Side chains at the interface of a minibinder and toluene 4-monooxygenase protein C

A loop tryptophan is the landmark of this site on the target, bacterial toluene 4-monooxygenase protein C. Two arginines lie close to it in the same loop, and the site extends over nearby strands and the target's largely hydrophobic C-terminal tail.

Target sequence: MAEVEVDGHIIVLVRPEGDAPRAFQGICPHQNIALAEGKFDGRVLMCRAHQWIFDTNTGKGLNPRWCRLAEYAVKVEGDDILIAVDGVKPLFANF

Starting minibinder, 88 residues: GPYDIPLPFDFHTFKVMMHQAYEGELSAEETIEAFQEILDQHPNDDSSLFRKMRKNKPAFKKLVYEMEASTDEAERRRIMREILALVQ

This is the structural model for those sequences.
């Protein structure tokens, strides 16, 4: 699990078990906490502050179940990972 | 399940839910269902937030459907402010 910044977007990059690399909003929707500082077990990503939990195979919240992470498109070209940020709106409390 | 950790529901969390509704990631129907589920999970919470949520549920439902139906950004922002004011 790694944090990257692309054109001002803070992004968490993960490789879920049995899946290709995926990229999500890197800041917890709840508060300004970096998700890359949390816990990741190969499927479940937990924010370190208030324990909001996300399934990285779907981007959907496991707790709260109605929440989700904004997702960025990922393209793998050889040894490079390309991340498309256009049109993606991260979710947060103070929108 | 193993992920059903009790989490407090606060105004910050309410705003995240409303952001998803504003962006159309939750439909009005899904938003109202989530709102009701939160109330059902906290039936004895007498905090200001929960008292206002219960009192203003009819107004909440009406405004969420109005926001979903609107295509005018300024109007949608006004409706969102009204929704947030219901529970502040």
């Amino acid at each position: 699990m790694a944090e990257v910044e692309v054109d001002g977007h803070i992004i968490v990059l993960v490789r879920p078990e049995g899946d290709a690399p995926r990229a999500f909003q890197g800041i917890c929707p709840h508060q300004n906490i970096a998700l890359a500082e949390g816990k990741f077990d190969g499927r479940v990503l937990m924010c370190r502050a208030h324990q909001w939990i996300f399934d990285t195979n779907t981007g959907k919240g496991l707790n709260p179940r109605w929440c989700r992470l904004a997702e960025y498109a990922v393209k793998v070209e050889g040894d490079d990972i390309l991340i498309a940020v256009d049109g993606v709106k991260p979710l947060f409390a103070n929108f | 399940g193993p992920y059903d950790i009790p989490l407090p529901f606060d105004f910050h969390t309410f705003k995240v839910m409303m952001h998803q509704a504003y962006e159309g990631e939750l439909s009005a129907e899904e938003t109202i269902e989530a709102f009701q589920e939160i109330l059902d999970q906290h039936p004895n919470d007498d905090s200001s937030l929960f008292r206002k949520m219960r009192k203003n549920k009819p107004a909440f439902k009406k405004l969420v459907y109005e926001m979903e139906a609107s295509t005018d950004e300024a109007e949608r922002r006004r409706i969102m402010r009204e929704i947030l004011a219901l529970v502040q």

At the start, the binder's N-terminal loop runs beside target L62 and N63, while helix 1 crosses that tryptophan, W66, and meets the tail between K89 and F95. Every effect reported here is computed from a predicted structure, with nothing measured. Each candidate is made from, and compared with, the best design so far, called the template.

1. Y3→P, in the binder's N-terminal loop, leaves computed binding about the same. The tyrosine lies against target V44, I53 and L62 and hydrogen-bonds to R43 and, through its backbone, N63. Proline only grazes N63, and the salt bridge from binder D4 to target R65 also goes. The contacts do not explain why these losses cost so little. The template keeps Y3.

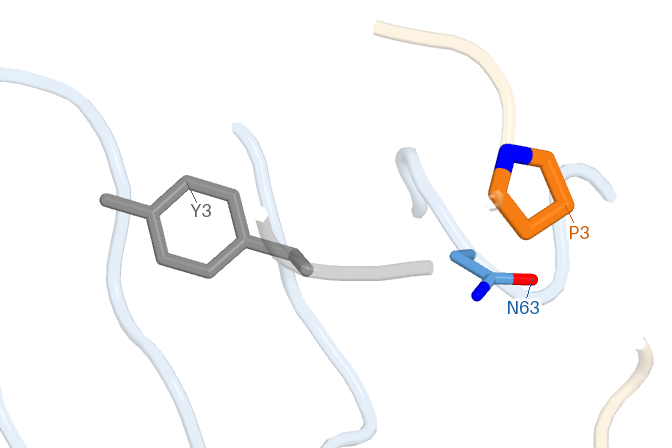
Y3→P near target N63, with the old binder laid onto the new pose, the old side chain gray, the new one orange and the target residue blue. Throughout, dashed lines are the polar contacts of just the one model drawn; the discussion ignores those that don't recur across predictions.

2. K15→S and Q20→S, both in helix 1, together make little difference to predicted affinity. S15 trades the lysine's hydrogen bond with target N94 for one to the backbone of A93. S20 gives up the glutamine's packing against target W66, C67 and L91 but still bonds to the W66 backbone. Keeping a polar link at each position may be enough. Neither change is carried forward.

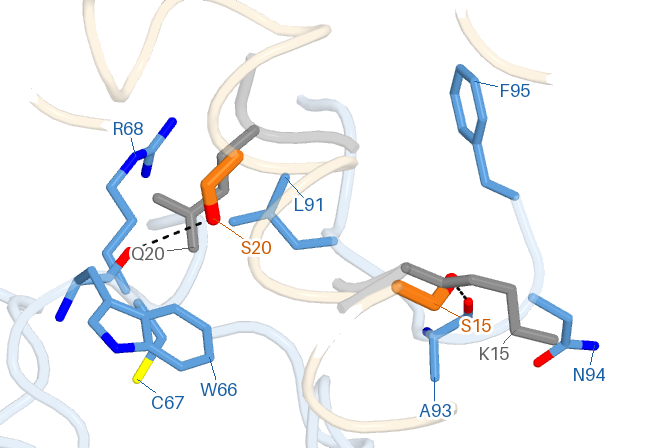
Q20→S and K15→S, with target W66, C67, L91, A93 and N94.

3. V16→W, in helix 1, gives a far poorer predicted binder. Valine nestles among target P29, W52, W66 and A93, whereas the tryptophan variant cannot be placed on the target with confidence. The likely reading is that a hollow suited to a small hydrophobic side chain cannot take an indole ring. Valine stays.

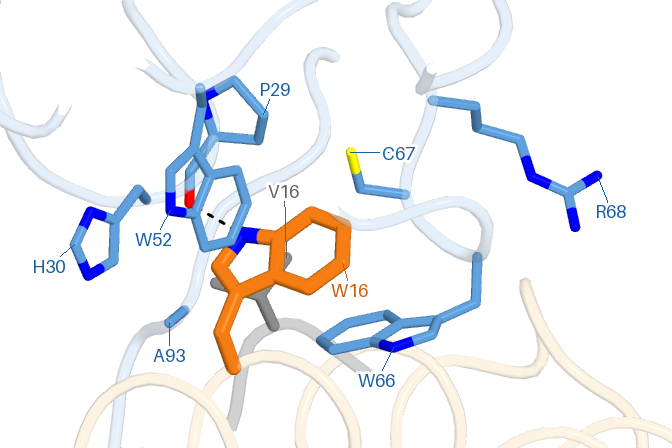
V16→W among target P29, W52, W66 and A93.

4. With F9→D, in the loop before helix 1, the modelled interface neither improves nor deteriorates appreciably. Phenylalanine only brushes target W66, and aspartate finds no steady partner. Binder L7, P8 and D10 pick up contacts with target W52, H50 and H30 respectively, while binder Q20 lets go of W66. The gains and losses may cancel, and the template is unchanged.

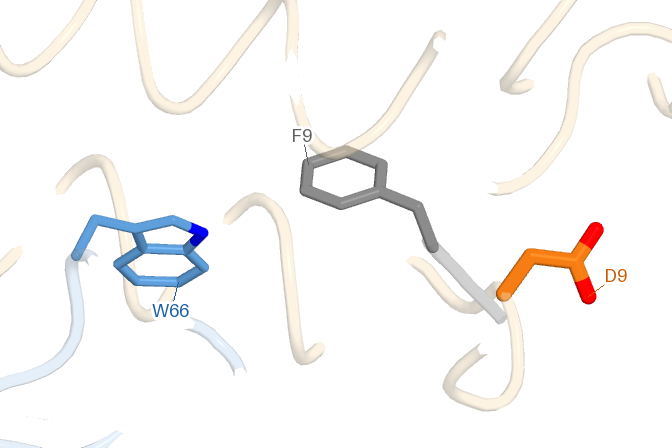
F9→D beside target W66.

5. M80→Y, in helix 4, holds predicted affinity roughly level. Either side chain rests against target F95, and the candidate adds packing and a hydrogen bond between binder R77 and that same terminal residue. A flexible thioether and an aromatic ring seem to cover the phenyl group about equally well. M80 is retained.

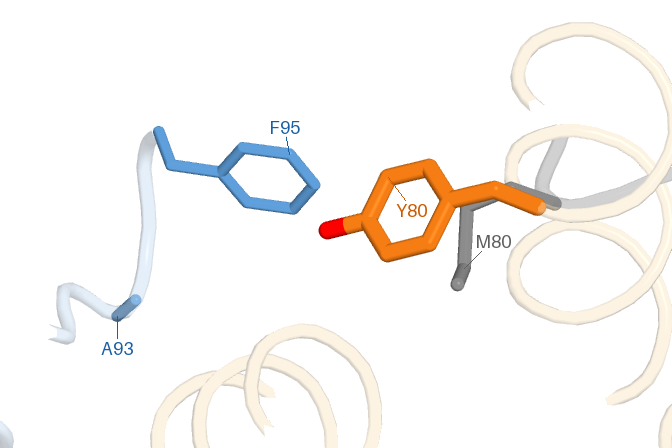
M80→Y with target A93 and F95.

6. H19→R in helix 1, paired with L26→K in the following loop, has little effect on computed binding. Like histidine, arginine lies against target L91 and F95; it adds packing with F92 and bonds to the backbone of N94 instead of F92. Lysine makes fuller contact with target W66 than leucine does. Both long side chains can offer methylene groups to nonpolar surfaces, which may explain the tolerance. The template stands.

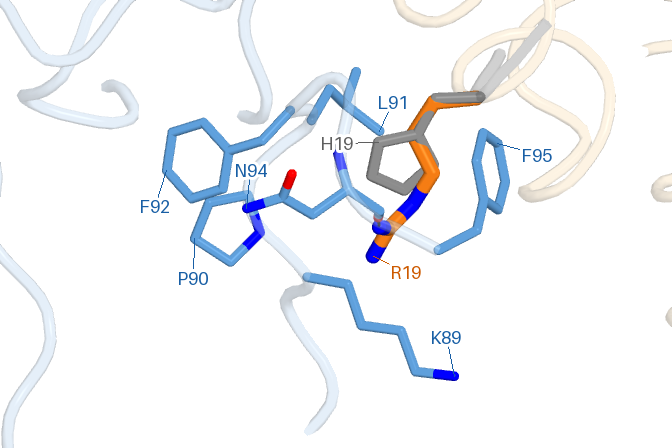
H19→R with target L91, F92, N94 and F95.

7. K15→R, in helix 1, yields about as good a predicted binder as the template. Arginine keeps the positive charge and the contact with target A93, and its hydrogen bond goes to the A93 backbone in place of N94. This looks like an even exchange, and it is not adopted.

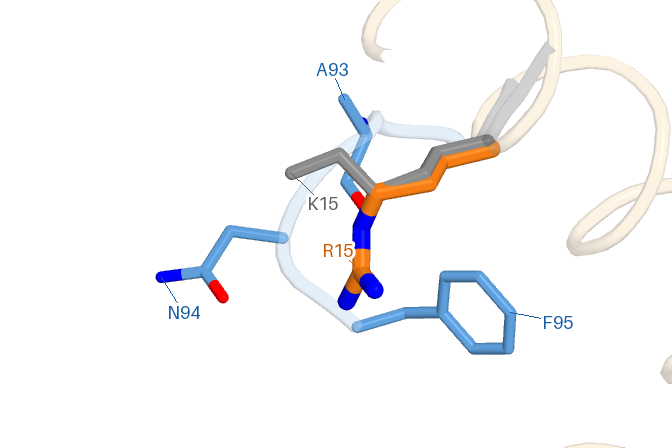
K15→R beside target A93, N94 and F95.

8. D10→I, in the loop before helix 1, and V16→H, within the helix, send computed binding sharply down. No reliable pose emerges. Aspartate has only marginal contact with target H30, whereas valine sits among target P29, W52, W66 and A93. Given candidate 3, the larger, more polar histidine is the likelier cause, although this pair does not separate the two changes. Both are dropped.

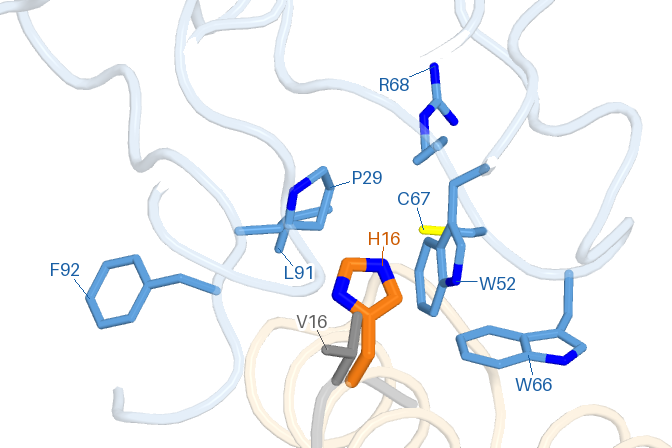
V16→H, with the variant laid onto the earlier design's pose, near target P29, W52 and W66.

9. H19→F, in helix 1, is predicted to boost binding. Histidine touches target L91 and F95 and hydrogen-bonds to the F92 backbone. Phenylalanine forfeits that bond but spreads across L91, F92, N94 and F95, while binder E23 settles against target K89 and L91. Broader nonpolar contact with the tail plausibly outweighs the hydrogen bonds lost here and nearby. This candidate becomes the template.

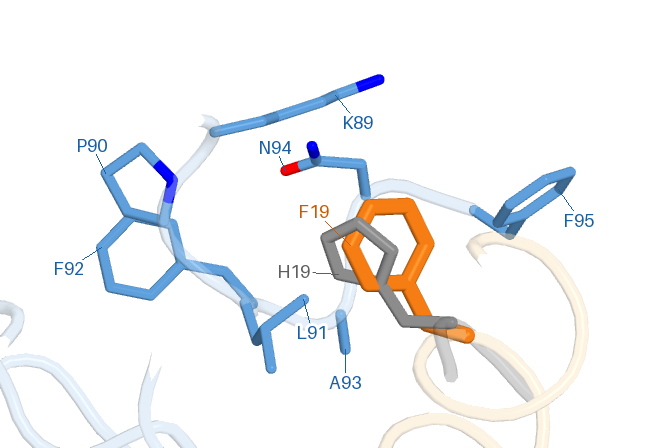
H19→F with target L91, F92, N94 and F95.

10. After Q20→V, in helix 1, predicted affinity decreases greatly. In the template, glutamine reaches target C67, R68 and L91 and hydrogen-bonds to the R68 backbone. Valine touches W66 and L91 but has no polar group, and binder E23 loses its packing against the tail. Since serine keeps a bond to this loop's backbone and is tolerated in candidate 2, hydrogen bonding may matter more here than length. Q20 stays.

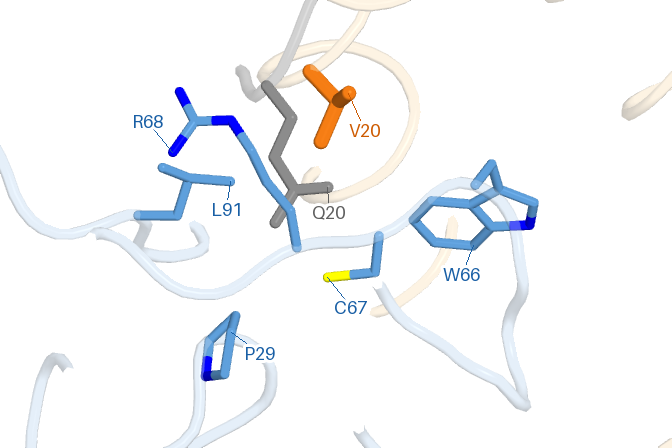
Q20→V among target W66, C67, R68 and L91.

11. M17→F and F19→N come together in helix 1, and the modelled interface improves greatly. F17 takes over methionine's contact with target W66, and binder F9, Q20 and I38 also close around that indole. N19 covers less of the target's tail than phenylalanine, touching F92 and N94, but restores the hydrogen bond to the F92 backbone. Better burial of W66, the recovered bond or both could be responsible, as neither change is tested alone. Both enter the template.

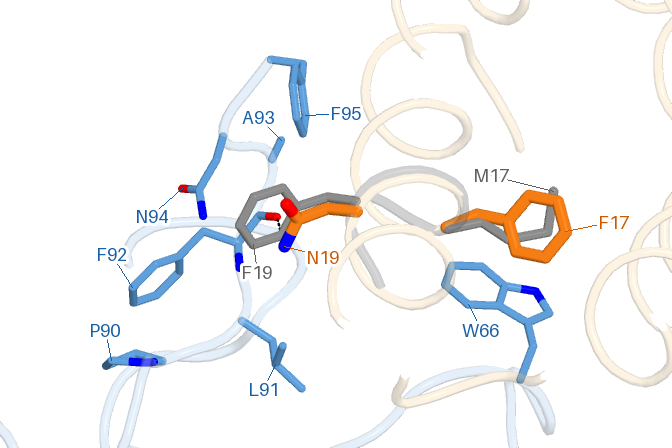
F19→N and M17→F, with target W66, F92, N94 and F95.

12. L26→K, in the loop after helix 1, with L84→M in helix 4, is predicted to diminish binding. Lysine stays against target W66 and adds a hydrogen bond to its backbone, and methionine engages target F95 more fully than leucine. However, binder A34 parts from target W66, binder Q20 loses packing with R68, and binder L7 leaves P64. The local gains may come at the expense of the surrounding fit, but the blame cannot be assigned to one change. Neither is kept.

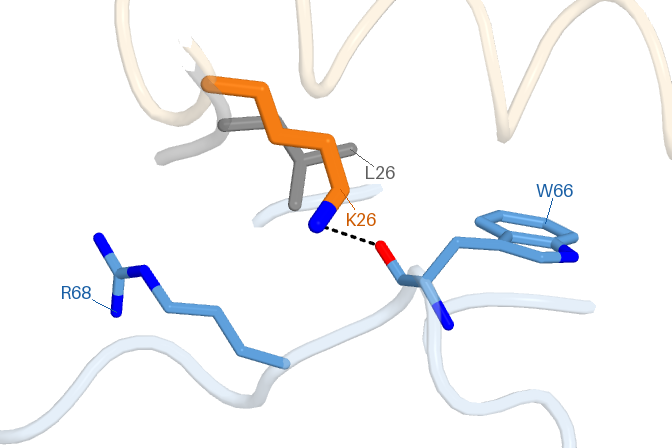
L26→K beside target W66 and R68.

13. With E25→A, in the loop after helix 1, predicted affinity increases. Glutamate lies against target R68 and L91 without forming a salt bridge in the template, and alanine keeps only the R68 contact. No new contact explains the gain. One possibility is that alanine avoids the cost of partly shielding an unpaired carboxylate from water. A25 joins the template.

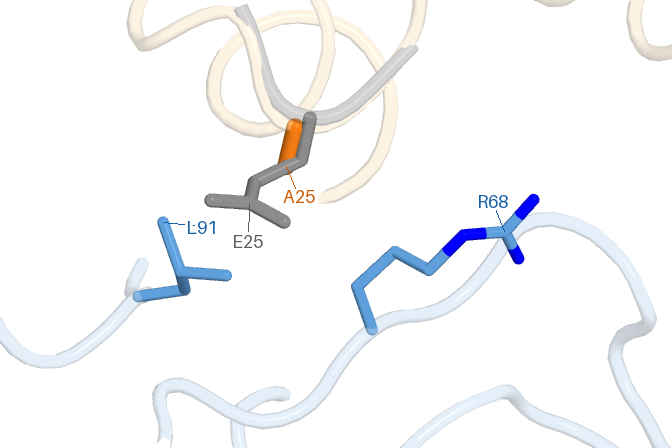
E25→A with target R68 and L91.

14. K15→Y and E23→R, both in helix 1, make a much poorer predicted binder. Glutamate forms a salt bridge with target K89; arginine loses it, bonding to the P90 backbone and staying against L91. Tyrosine meets target A93 where lysine meets F95, and binder M80 also loses F95. Charge reversal beside K89 is a plausible cause, though uncovering F95 may contribute. The template keeps K15 and E23.

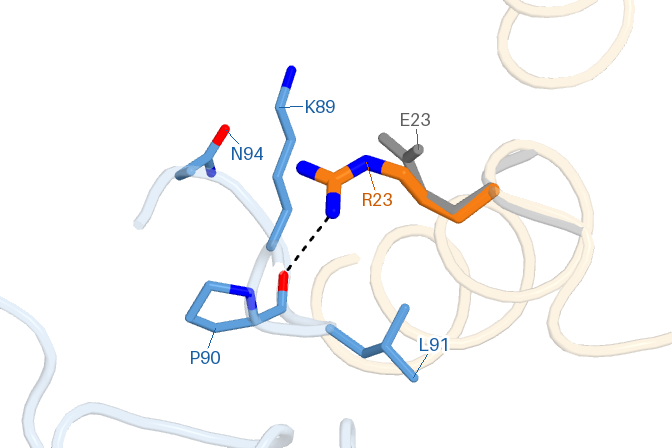
E23→R near target K89, P90 and L91.

15. Y3→W, in the N-terminal loop, leaves predicted affinity essentially where it is. Tryptophan preserves tyrosine's contacts with target I53 and L62 and the backbone hydrogen bond to N63, and it also reaches V44. Taken with the proline in candidate 1, this suggests that coverage of these strands counts for little. Y3 remains.

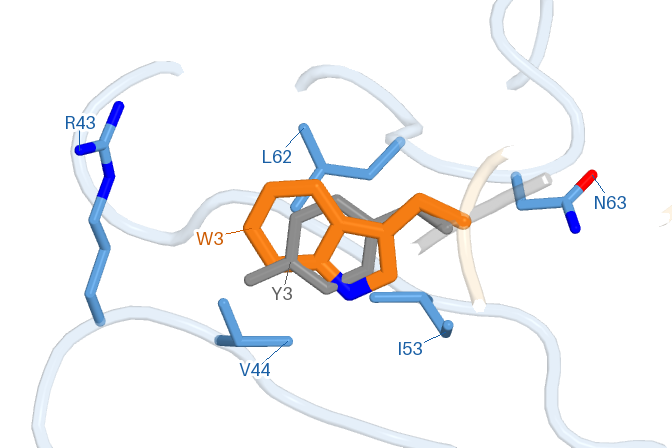
Y3→W with target V44, I53, L62 and N63.

16. When V16→E and F17→K are combined in helix 1, computed binding goes far down. The template's valine sits among target P29, W52, W66 and A93, and its phenylalanine lies against W66; the candidate has no dependable pose. Burying charges in this nonpolar patch is presumably too costly, although the share of each change is unknown. Both are discarded.

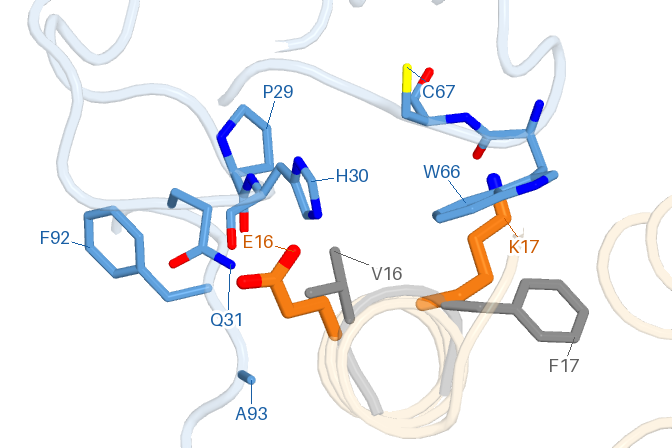
V16→E and F17→K, with the variant laid onto the earlier design's pose, near target P29, W66 and A93.

17. H12→F, early in helix 1, makes the modelled interface deteriorate. Histidine hydrogen-bonds to the backbone of target H30. Phenylalanine touches H30, Q31 and A93 but cannot make that bond, and binder V16 exchanges its contact with target P29 for one with H30. The added surface apparently fails to repay the lost bond and the altered seating of valine. H12 is retained.

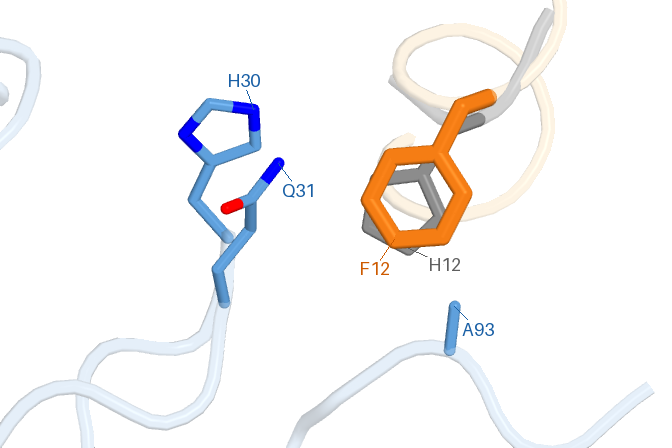
H12→F beside target H30, Q31 and A93.

18. Predicted affinity decreases with A34→L, in helix 2. Both side chains touch target W66, but with leucine present, binder L26 loses its own W66 contact and binder E30 loses its salt bridge to target R68. The larger side chain probably crowds an already well-filled space. The template keeps alanine.

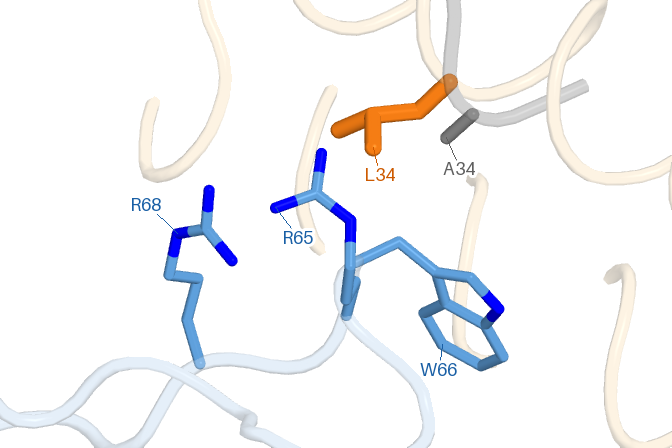
A34→L with target R65, W66 and R68.

19. E30→Y, in helix 2, is predicted to diminish binding severely. Glutamate pairs with target R68, whereas tyrosine makes no lasting contact with the target. The pose shifts, and binder Y3 loses its backbone hydrogen bond to target N63. This suggests that the salt bridge helps to orient the whole binder. The change is not carried forward.

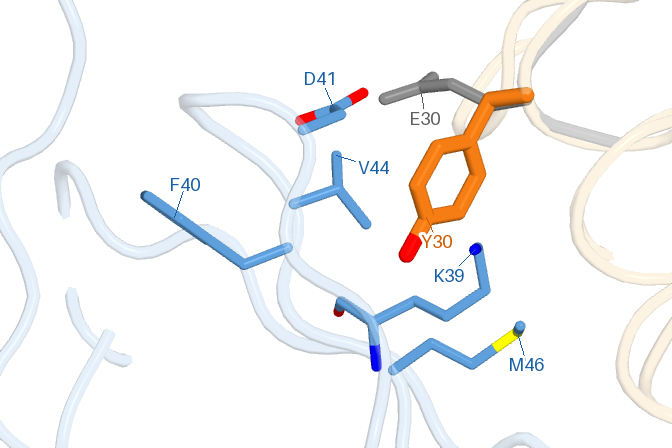
E30→Y, with the old binder laid onto the new pose, and target K39, F40, D41, V44 and M46.

The best design overall is candidate 13, a far better predicted binder than the start, from which it differs by M17→F, H19→N and E25→A.

Final sequence: GPYDIPLPFDFHTFKVFMNQAYEGALSAEETIEAFQEILDQHPNDDSSLFRKMRKNKPAFKKLVYEMEASTDEAERRRIMREILALVQ

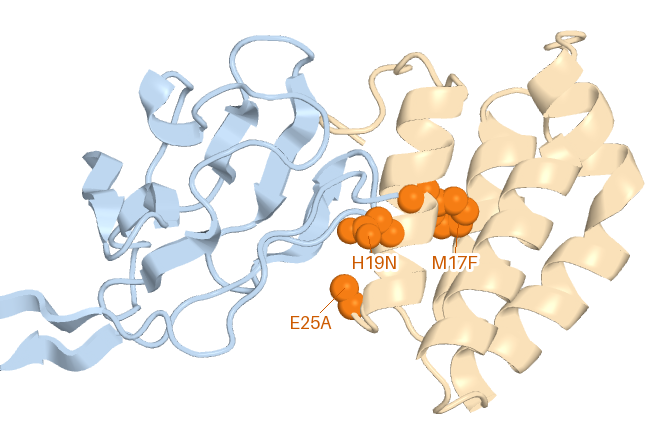
The whole final complex, with the target pale blue, the binder pale orange and the side chains that differ from the start as orange spheres.

The predictions favor a binder that encloses target W66 in closely fitted, mostly nonpolar side chains. Binder V16 is central, with F9, T13, F17, L26, A34 and I38 completing the enclosure. Small residues are preferred at positions 16 and 34, and every candidate that replaces V16 with something larger or charged loses a reliable pose. Along the target's tail, phenylalanine outperforms histidine at binder position 19, but the best combination tried is N19 with F17.

Around this core, the predictions favor polar groups with definite partners: binder H12, N19 and Q20 bonding to the target's backbone, and acidic E23 and E30 facing target K89 and R68. At binder position 25, alanine is preferred to an unpaired glutamate, while positions 3, 9 and 80 tolerate the changes tried. For predicted binding, the things to avoid are bulk at 16 and 34, charges at 16 and 17 together, nonpolar replacements at 12 and 20, and changes that break the salt bridges from 23 and 30.